# Nanobody mutants against the bacterial UPF0225 protein CEPID_06110

Target sequence: MNDSDRCPCCSGLSYGECCGRYHRGAAAPTAEALMRSRFSAFATHNADYLLQTWHEDSRPATLGFDDSIEFFRLNILHTTGGGPFDTHGTVEFEAFYRAGGTVGSQRENSSFTKVDGCWIYTQGEFV

Starting nanobody: QVQLVESGGGLVQAGGSLRLSCAASGFTNRFFNMAWFRRAPGKEREFVAAISQSGDQTFYTDSVKGRFTISRDHAKNTVSLQMNSLRPEDTAVYYCAAASPNVIEDNSPNYAYWGQGTRVTVSA

Modelled complex:
């Protein structure tokens, strides 16, 4: 993924101006920004970023990607909390993927919390 | 309705083999990664093996590597676990589980759908 490429999270910005900043170490200022950066990490197979932003209680020991699955669109549907001064937040979204030429989607309400001042993904509920 | 049904459990002597099967239904227009977990008496459920939607990636817990093989058949919509060189410590209820296809992983909270389980007993 090049910095000049369109950001996978569908913000309308380039990767370098959007999720690329967070992948290089900038802290996401909101739960939504973290969720968008994690979607971009799923789309670019960035396992290290996913693991470092995953709460230790739910973090997998082994993480792999299925190369036959291509995530291509993200819609943010609803958020609660997750602002710069909050300590908890949720983000409901729909993610779209291609699998062997067939389009599918998943809808999830993800929960986030601050740990040491940084937003961290805790768990998702399928909707 | 998503439904996972395990079969193939039973009693087997140490060193023997068993093949577990998991029939999946109700996943209309949804793709999924599949896994096997197990729960020994008095213990917590632990990861055994996982296979991606495509079948191209598999993961195994260390204690079963080289002895167990996970596979899937998309035409039959089934996942199988071939268990060879069984040991008494493999005695457990084995559960089939399914999760979203975004990543393949070994952590049980991330699996949304579960079967009822099938018992495997390995005698000394």
């Amino acid at each position: 993924m090049n910095d000049s490429d369109r950001c996978p999270c569908c913000s309308g910005l380039s990767y370098g101006e959007c999720c690329g900043r967070y992948h290089r170490g900038a802290a996401a200022p909101t739960a939504e920004a973290l969720m968008r950066s994690r979607f971009s990490a799923f789309a670019t197979h960035n396992a290290d970023y996913l693991l470092q932003t995953w709460h230790e209680d739910s973090r997998p020991a082994t993480l792999g990607f299925d190369d036959s699955i291509e995530f291509f669109r993200l819609n943010i549907l609803h958020t609660t909390g997750g602002g710069p001064f909050d300590t908890h937040g949720t983000v409901e979204f729909e993610a779209f993927y291609r699998a062997g030429g067939t389009v599918g989607s998943q809808r999830e309400n993800s929960s986030f919390t601050k740990v040491d001042g940084c937003w961290i993904y805790t768990q998702g509920e399928f909707v | 309705q998503v439904q996972l049904v395990e079969s193939g459990g039973g009693l087997v002597q140490a060193g023997g083999s068993l093949r577990l099967s998991c029939a999946a239904s109700g996943f209309t227009n949804r793709f999924f990664n599949m896994a096997w977990f197990r729960r020994a008496p008095g213990k917590e459920r632990e990861f055994v093996a996982a296979i991606s939607q495509s079948g191209d990636q598999t993961f195994y817990t260390d204690s079963v590597k080289g002895r167990f093989t996970i596979s899937r058949d998309h035409a039959k919509n089934t996942v199988s676990l071939q268990m060879n060189s069984l040991r008494p410590e493999d005695t457990a209820v084995y559960y089939c589980a399914a999760a979203s296809p975004n990543v393949i992983e070994d952590n049980s909270p991330n699996y949304a759908y579960w079967g009822q389980g099938t018992r495997v007993t390995v005698s000394a």

Nothing was measured in a lab: every structure and outcome here was computed by a predictive model.

## Histidine in place of Asp106

In the starting template, Asp106 of the nanobody's CDR3 hydrogen-bonded to the backbone of target Ala61 and Thr62, and to the Thr62 side chain. The histidine mutant ranked far lower and could not be placed reliably. A bulky ring probably could not reproduce the carboxylate's compact bonding network.

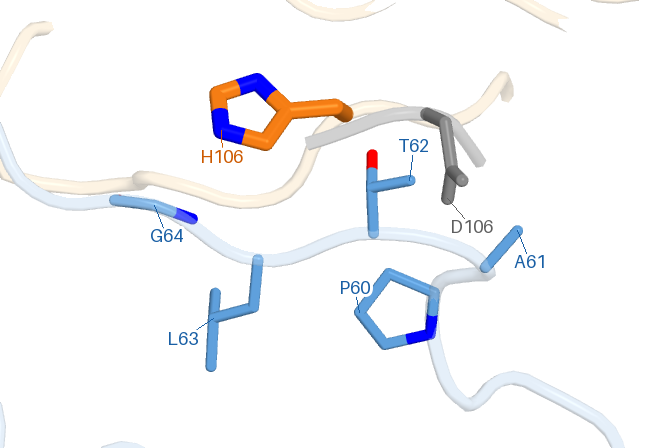
Histidine (orange) in place of Asp106 (gray), with target Pro60 through Gly64 in blue. Only one of the repeated predictions is pictured each time, with dashes for its possible hydrogen bonds; the discussion ignores those that don't recur across predictions.

## Asparagine in place of both Gln53 and Phe59

In CDR2, Gln53 made a backbone hydrogen bond to target Asp66 and touched Ile69, while Phe59 lay against target Thr62 through Gly64. The two asparagines brought a large predicted loss. No dependable pose emerged; losing the aromatic surface is a plausible cause, but neither mutation was tested alone.

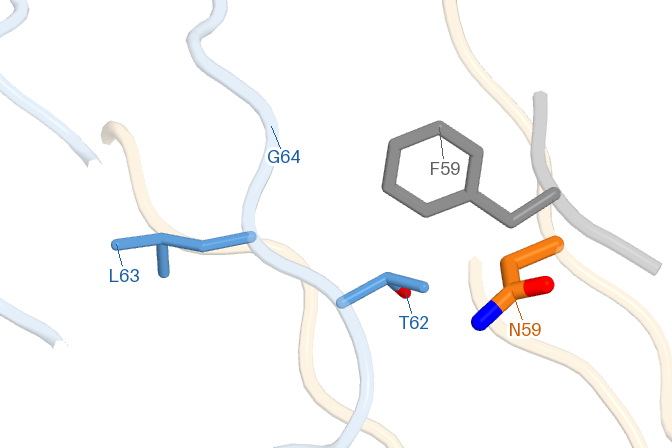
Asparagine in place of Phe59, beside target Thr62, Leu63 and Gly64.

## Tryptophan in place of Phe31, isoleucine in place of Val103

Phe31 in CDR1 touched target Tyr97, Ala99 and Thr102, and Val103 in CDR3 met target Phe42, Leu63 and Phe65. This mutant badly underperformed in silico, and its placement was uncertain. Both replacements were larger, so either may have crowded its site.

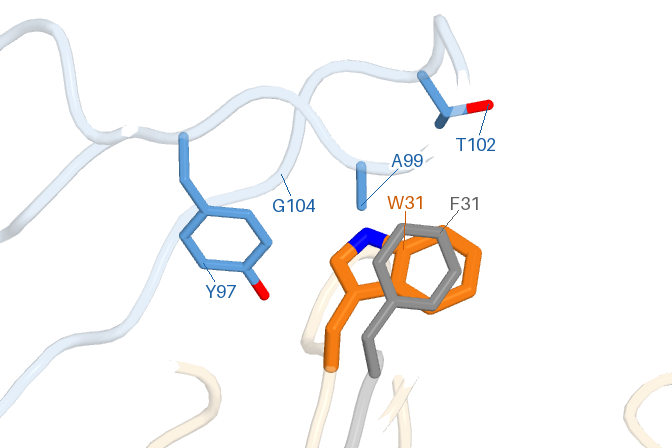
Tryptophan in place of Phe31, near target Tyr97, Ala99 and Thr102.

## Phenylalanine in place of Asn102

Asn102 in CDR3 rested against target Phe42 and Phe71. Phenylalanine was predicted to improve binding greatly, and this mutant became the template. The ring kept both contacts and added target Phe93 and Ala95, likely suiting this aromatic pocket much better than a small polar amide.

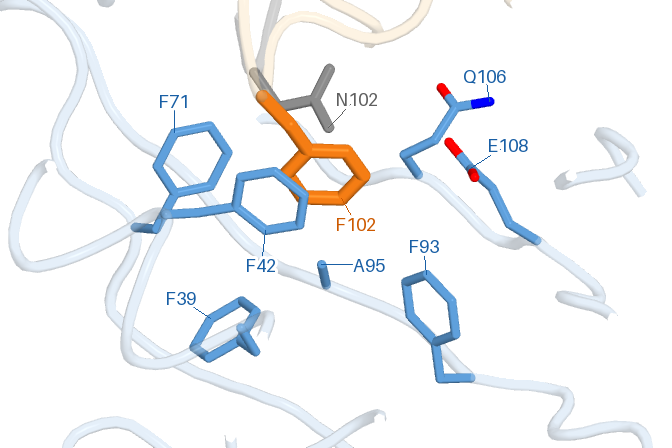
Phenylalanine in place of Asn102, among target Phe42, Phe71, Phe93 and Ala95.

## Leucine in place of Phe102

The nanobody's new Phe102 spanned target Phe42, Phe71, Phe93 and Ala95. With leucine there, the design ranked far lower. Leucine reached only Phe42 and Phe71, suggesting that it filled the pocket less well in this template.

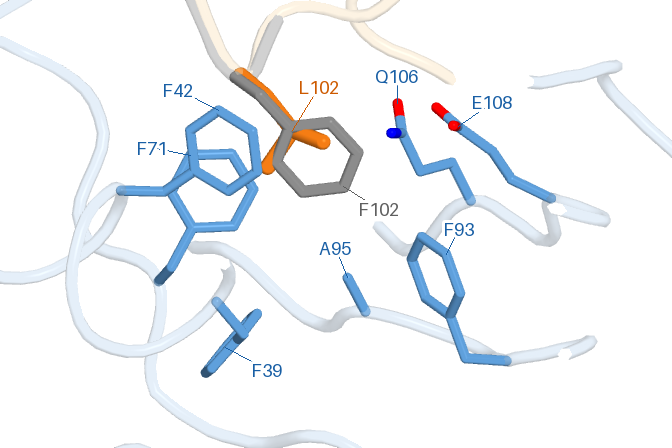
Leucine in place of Phe102, among target Phe42, Phe71, Phe93 and Ala95.

## Aspartate in place of Asn107

Asn107 in CDR3 hydrogen-bonded to the backbone of target Ser58 and Arg59 and touched Pro60. Aspartate was predicted to be very harmful. Only the Pro60 contact survived, probably because aspartate cannot donate hydrogen bonds to backbone carbonyls as an amide can.

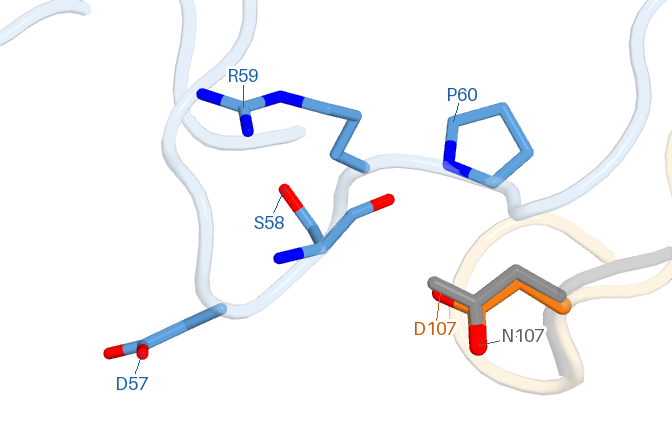
Aspartate in place of Asn107, beside target Asp57 through Pro60.

## Valine in place of Glu105

Glu105 in CDR3 lay against target Pro60 and Leu63. Valine gave a predicted gain and was carried forward. It touched only Pro60, but nanobody Ile104 now met target Phe65, and nanobody Pro109 met target Ser58. A compact, uncharged side chain may suit this nonpolar patch better.

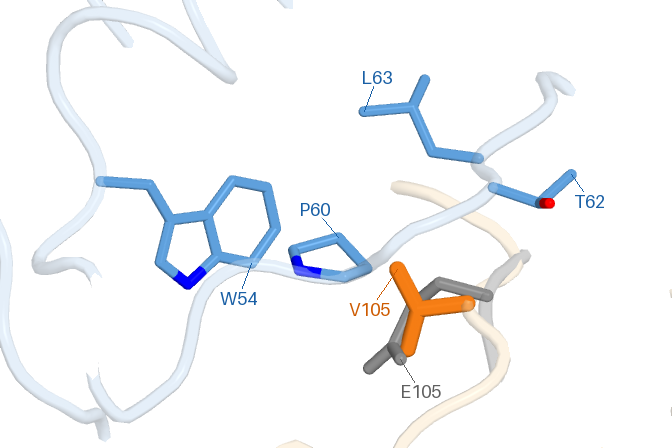
Valine in place of Glu105, near target Trp54, Pro60 and Leu63.

## Aspartate in place of Asn110

Asn110 in CDR3 touched target Trp54 and hydrogen-bonded to the Ser58 backbone. The mutation was predicted to impair binding severely. Aspartate stayed against Trp54 but lost the bond, again pointing to a need for a donor facing this loop.

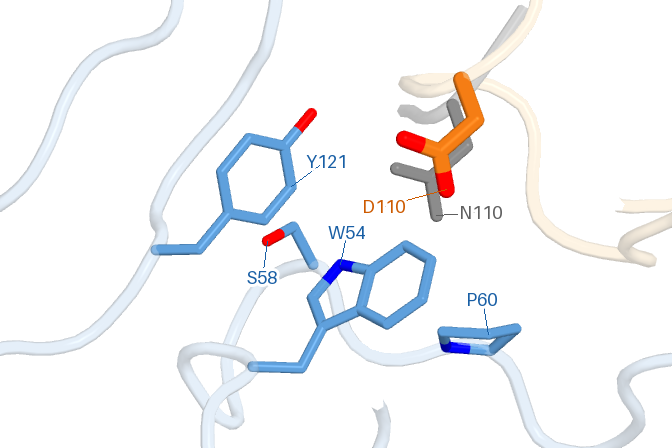
Aspartate in place of Asn110, near target Trp54 and Ser58.

## Alanine in place of Arg30, arginine in place of Asn107

Arg30 in CDR1 only grazed the target, whereas nanobody Asn107 bonded to the backbone of target Ser58 and Arg59. Together the mutations produced a large predicted loss. Alanine made no steady contact, arginine bonded to target Asp57 and Arg59, and nanobody Phe31 lost its backbone bond to target Tyr97. Either mutation could have been responsible.

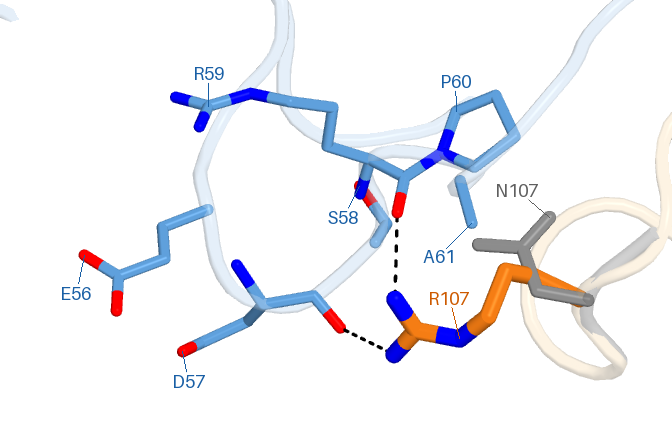
Arginine in place of Asn107, beside target Asp57 through Pro60.

## Glycine in place of Val105

The template's Val105 sat on target Pro60. The glycine mutant underperformed by a wide margin in silico. Glycine merely brushed Pro60, and nanobody Phe59 and Val103 lost contacts, though others formed. Removing the side chain may have cost packing and loosened CDR3.

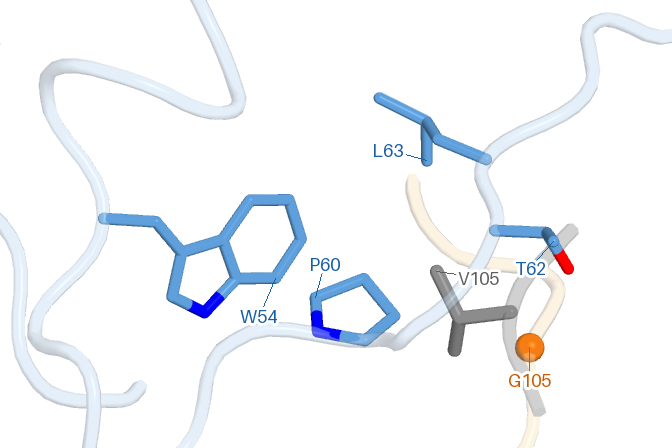
Glycine in place of Val105, near target Pro60 and Thr62.

## Threonine in place of both Val105 and Asn110

Nanobody Val105 covered target Pro60, while Asn110 engaged target Trp54 and Ser58. The double mutant ranked lower. Thr105 kept its contact, but Thr110 lacked the Ser58 bond, and nanobody Asn107 lost its bond to target Arg59. The missing bonds seem the likelier cause, although the mutations were not separated.

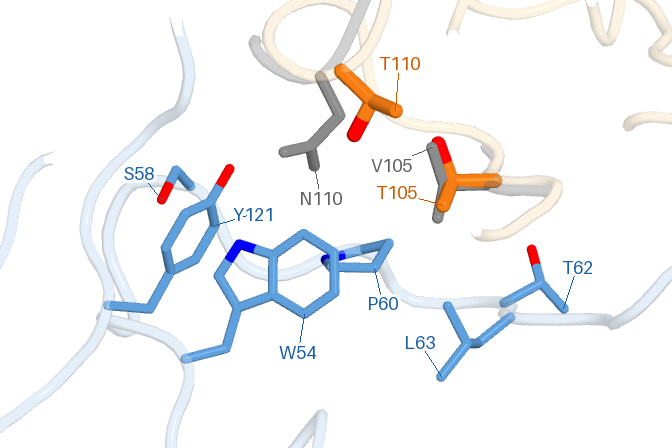
Threonine in place of Val105 and Asn110, with target Trp54, Ser58 and Pro60.

## Proline in place of Phe31, leucine in place of Phe102

Nanobody Phe31 touched target Ile69, Tyr97, Ala99 and Thr102, and Phe102 filled the aromatic pocket. The pair was predicted to be harmless, ranking about level with the template, which was retained. Proline kept Ile69 and Tyr97, leucine this time reached target Phe93, and nanobody Arg30 and Ser100 gained hydrogen bonds. These adjustments may have offset the penalty seen earlier with leucine alone.

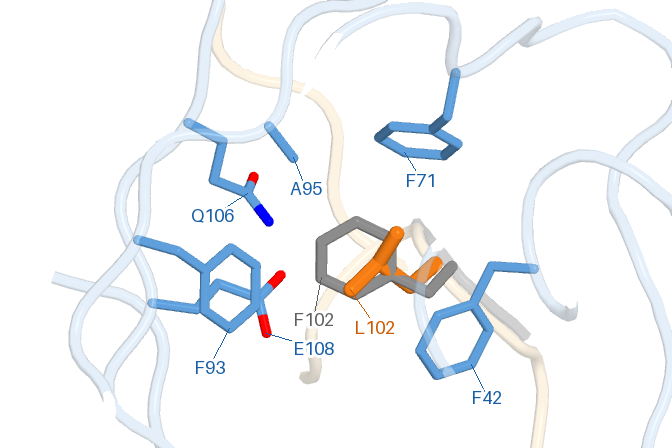
Leucine in place of Phe102, among target Phe42, Phe71 and Phe93.

## Tryptophan in place of Gln53, lysine in place of Gln57

In CDR2, Gln53 contacted target Asp66 and Ile69, while Gln57 hardly reached target Phe65. This mutant outperformed the template in silico and replaced it. Both positions kept the same partners, so their contacts do not explain the gain. Elsewhere, nanobody Arg30 picked up target Gln106, and nanobody Phe31 picked up target Val103. Neither mutation can be credited individually.

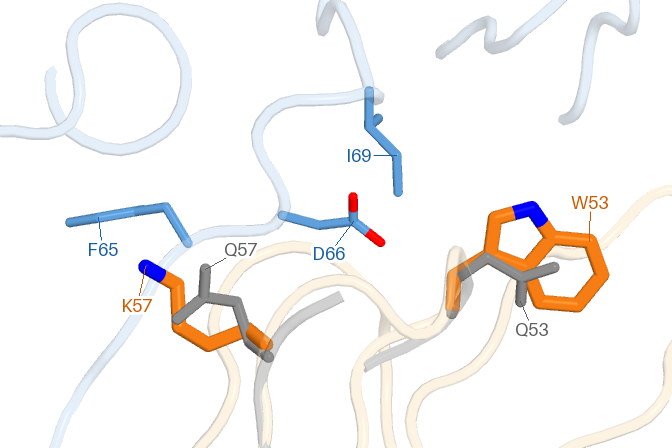
Tryptophan in place of Gln53 and lysine in place of Gln57, with target Phe65, Asp66 and Ile69.

## Asparagine in place of both Asp56 and Ser100

Asp56 in CDR2 sat near the like-charged target Asp66. Ser100 in CDR3 hydrogen-bonded to target Gln106 and Glu108 and touched Phe126. The ranking was essentially unchanged, so the template stayed. Asn56 removed the charge pairing while Asn100 lost the Gln106 bond, and the two effects may have cancelled.

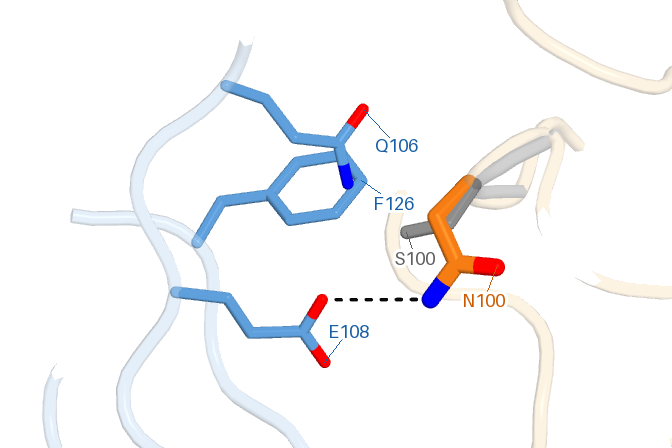
Asparagine in place of Ser100, with target Gln106, Glu108 and Phe126.

## Proline in place of Phe31, valine in place of Pro101

Nanobody Phe31 covered a broad patch around target Tyr97, a residue that Pro101 in CDR3 also touched. The result was a predicted loss. Pro31 retained only Tyr97, Val101 shifted to target Ile69 and Phe71, and nanobody Asn29 lost its backbone bond to target Ser105. Since proline at 31 had been tolerated in another combination, its effect may depend on context, or valine may be to blame.

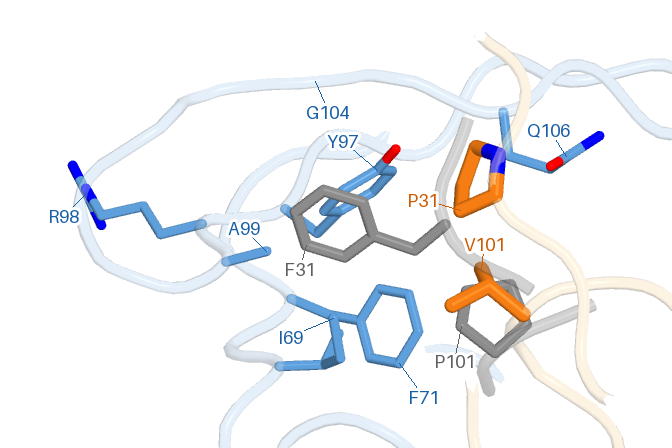
Proline in place of Phe31 and valine in place of Pro101, with target Ile69, Phe71 and Tyr97.

## Glycine in place of Phe59, methionine in place of Ser100

Nanobody Phe59 rested on target Leu63 and Gly64, and Ser100 bonded to target Gln106 and Glu108. These mutations were predicted to be very harmful. Glycine had no lasting contact, while methionine touched target Gln106 and Phe126 without hydrogen bonding. Both losses could have contributed.

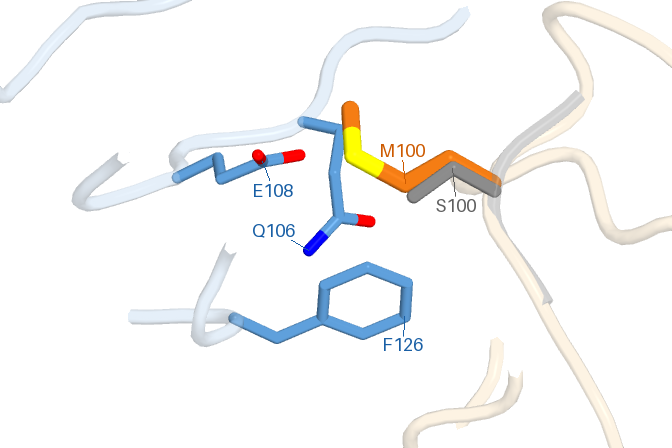
Methionine in place of Ser100, with target Gln106, Glu108 and Phe126.

## The final template and what the predictions favor

The best design carried tryptophan in place of Gln53, lysine in place of Gln57, phenylalanine in place of Asn102 and valine in place of Glu105. It ranked far higher than the start, with a confidently predicted interface.

Final sequence: QVQLVESGGGLVQAGGSLRLSCAASGFTNRFFNMAWFRRAPGKEREFVAAISWSGDKTFYTDSVKGRFTISRDHAKNTVSLQMNSLRPEDTAVYYCAAASPFVIVDNSPNYAYWGQGTRVTVSA

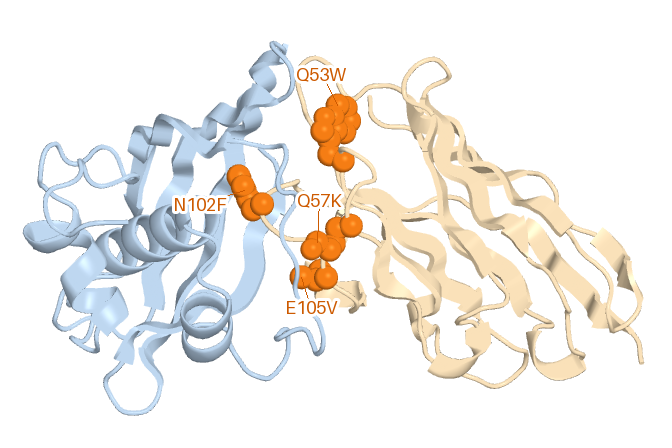
The final complex, with the target pale blue, the nanobody pale orange and the mutated side chains as orange spheres.

The predictions favored a CDR3 that combined hydrophobic packing with hydrogen bonds to the target's backbone. That meant phenylalanine at nanobody position 102 for the pocket lined by target Phe42, Phe71 and Phe93, and a compact nonpolar residue at 105 against target Pro60. Along the target's Ser58 to Thr62 loop, they favored the nanobody's Asp106 and the amide donors Asn107 and Asn110.

Evidence from paired mutations was less direct, but supported keeping nanobody Phe31, Phe59, Ser100, Pro101 and Val103, and taking Trp53 and Lys57 together. The clearest things to avoid were aspartate at 107 or 110, histidine at 106, glycine at 105, and leucine at 102 as a lone change.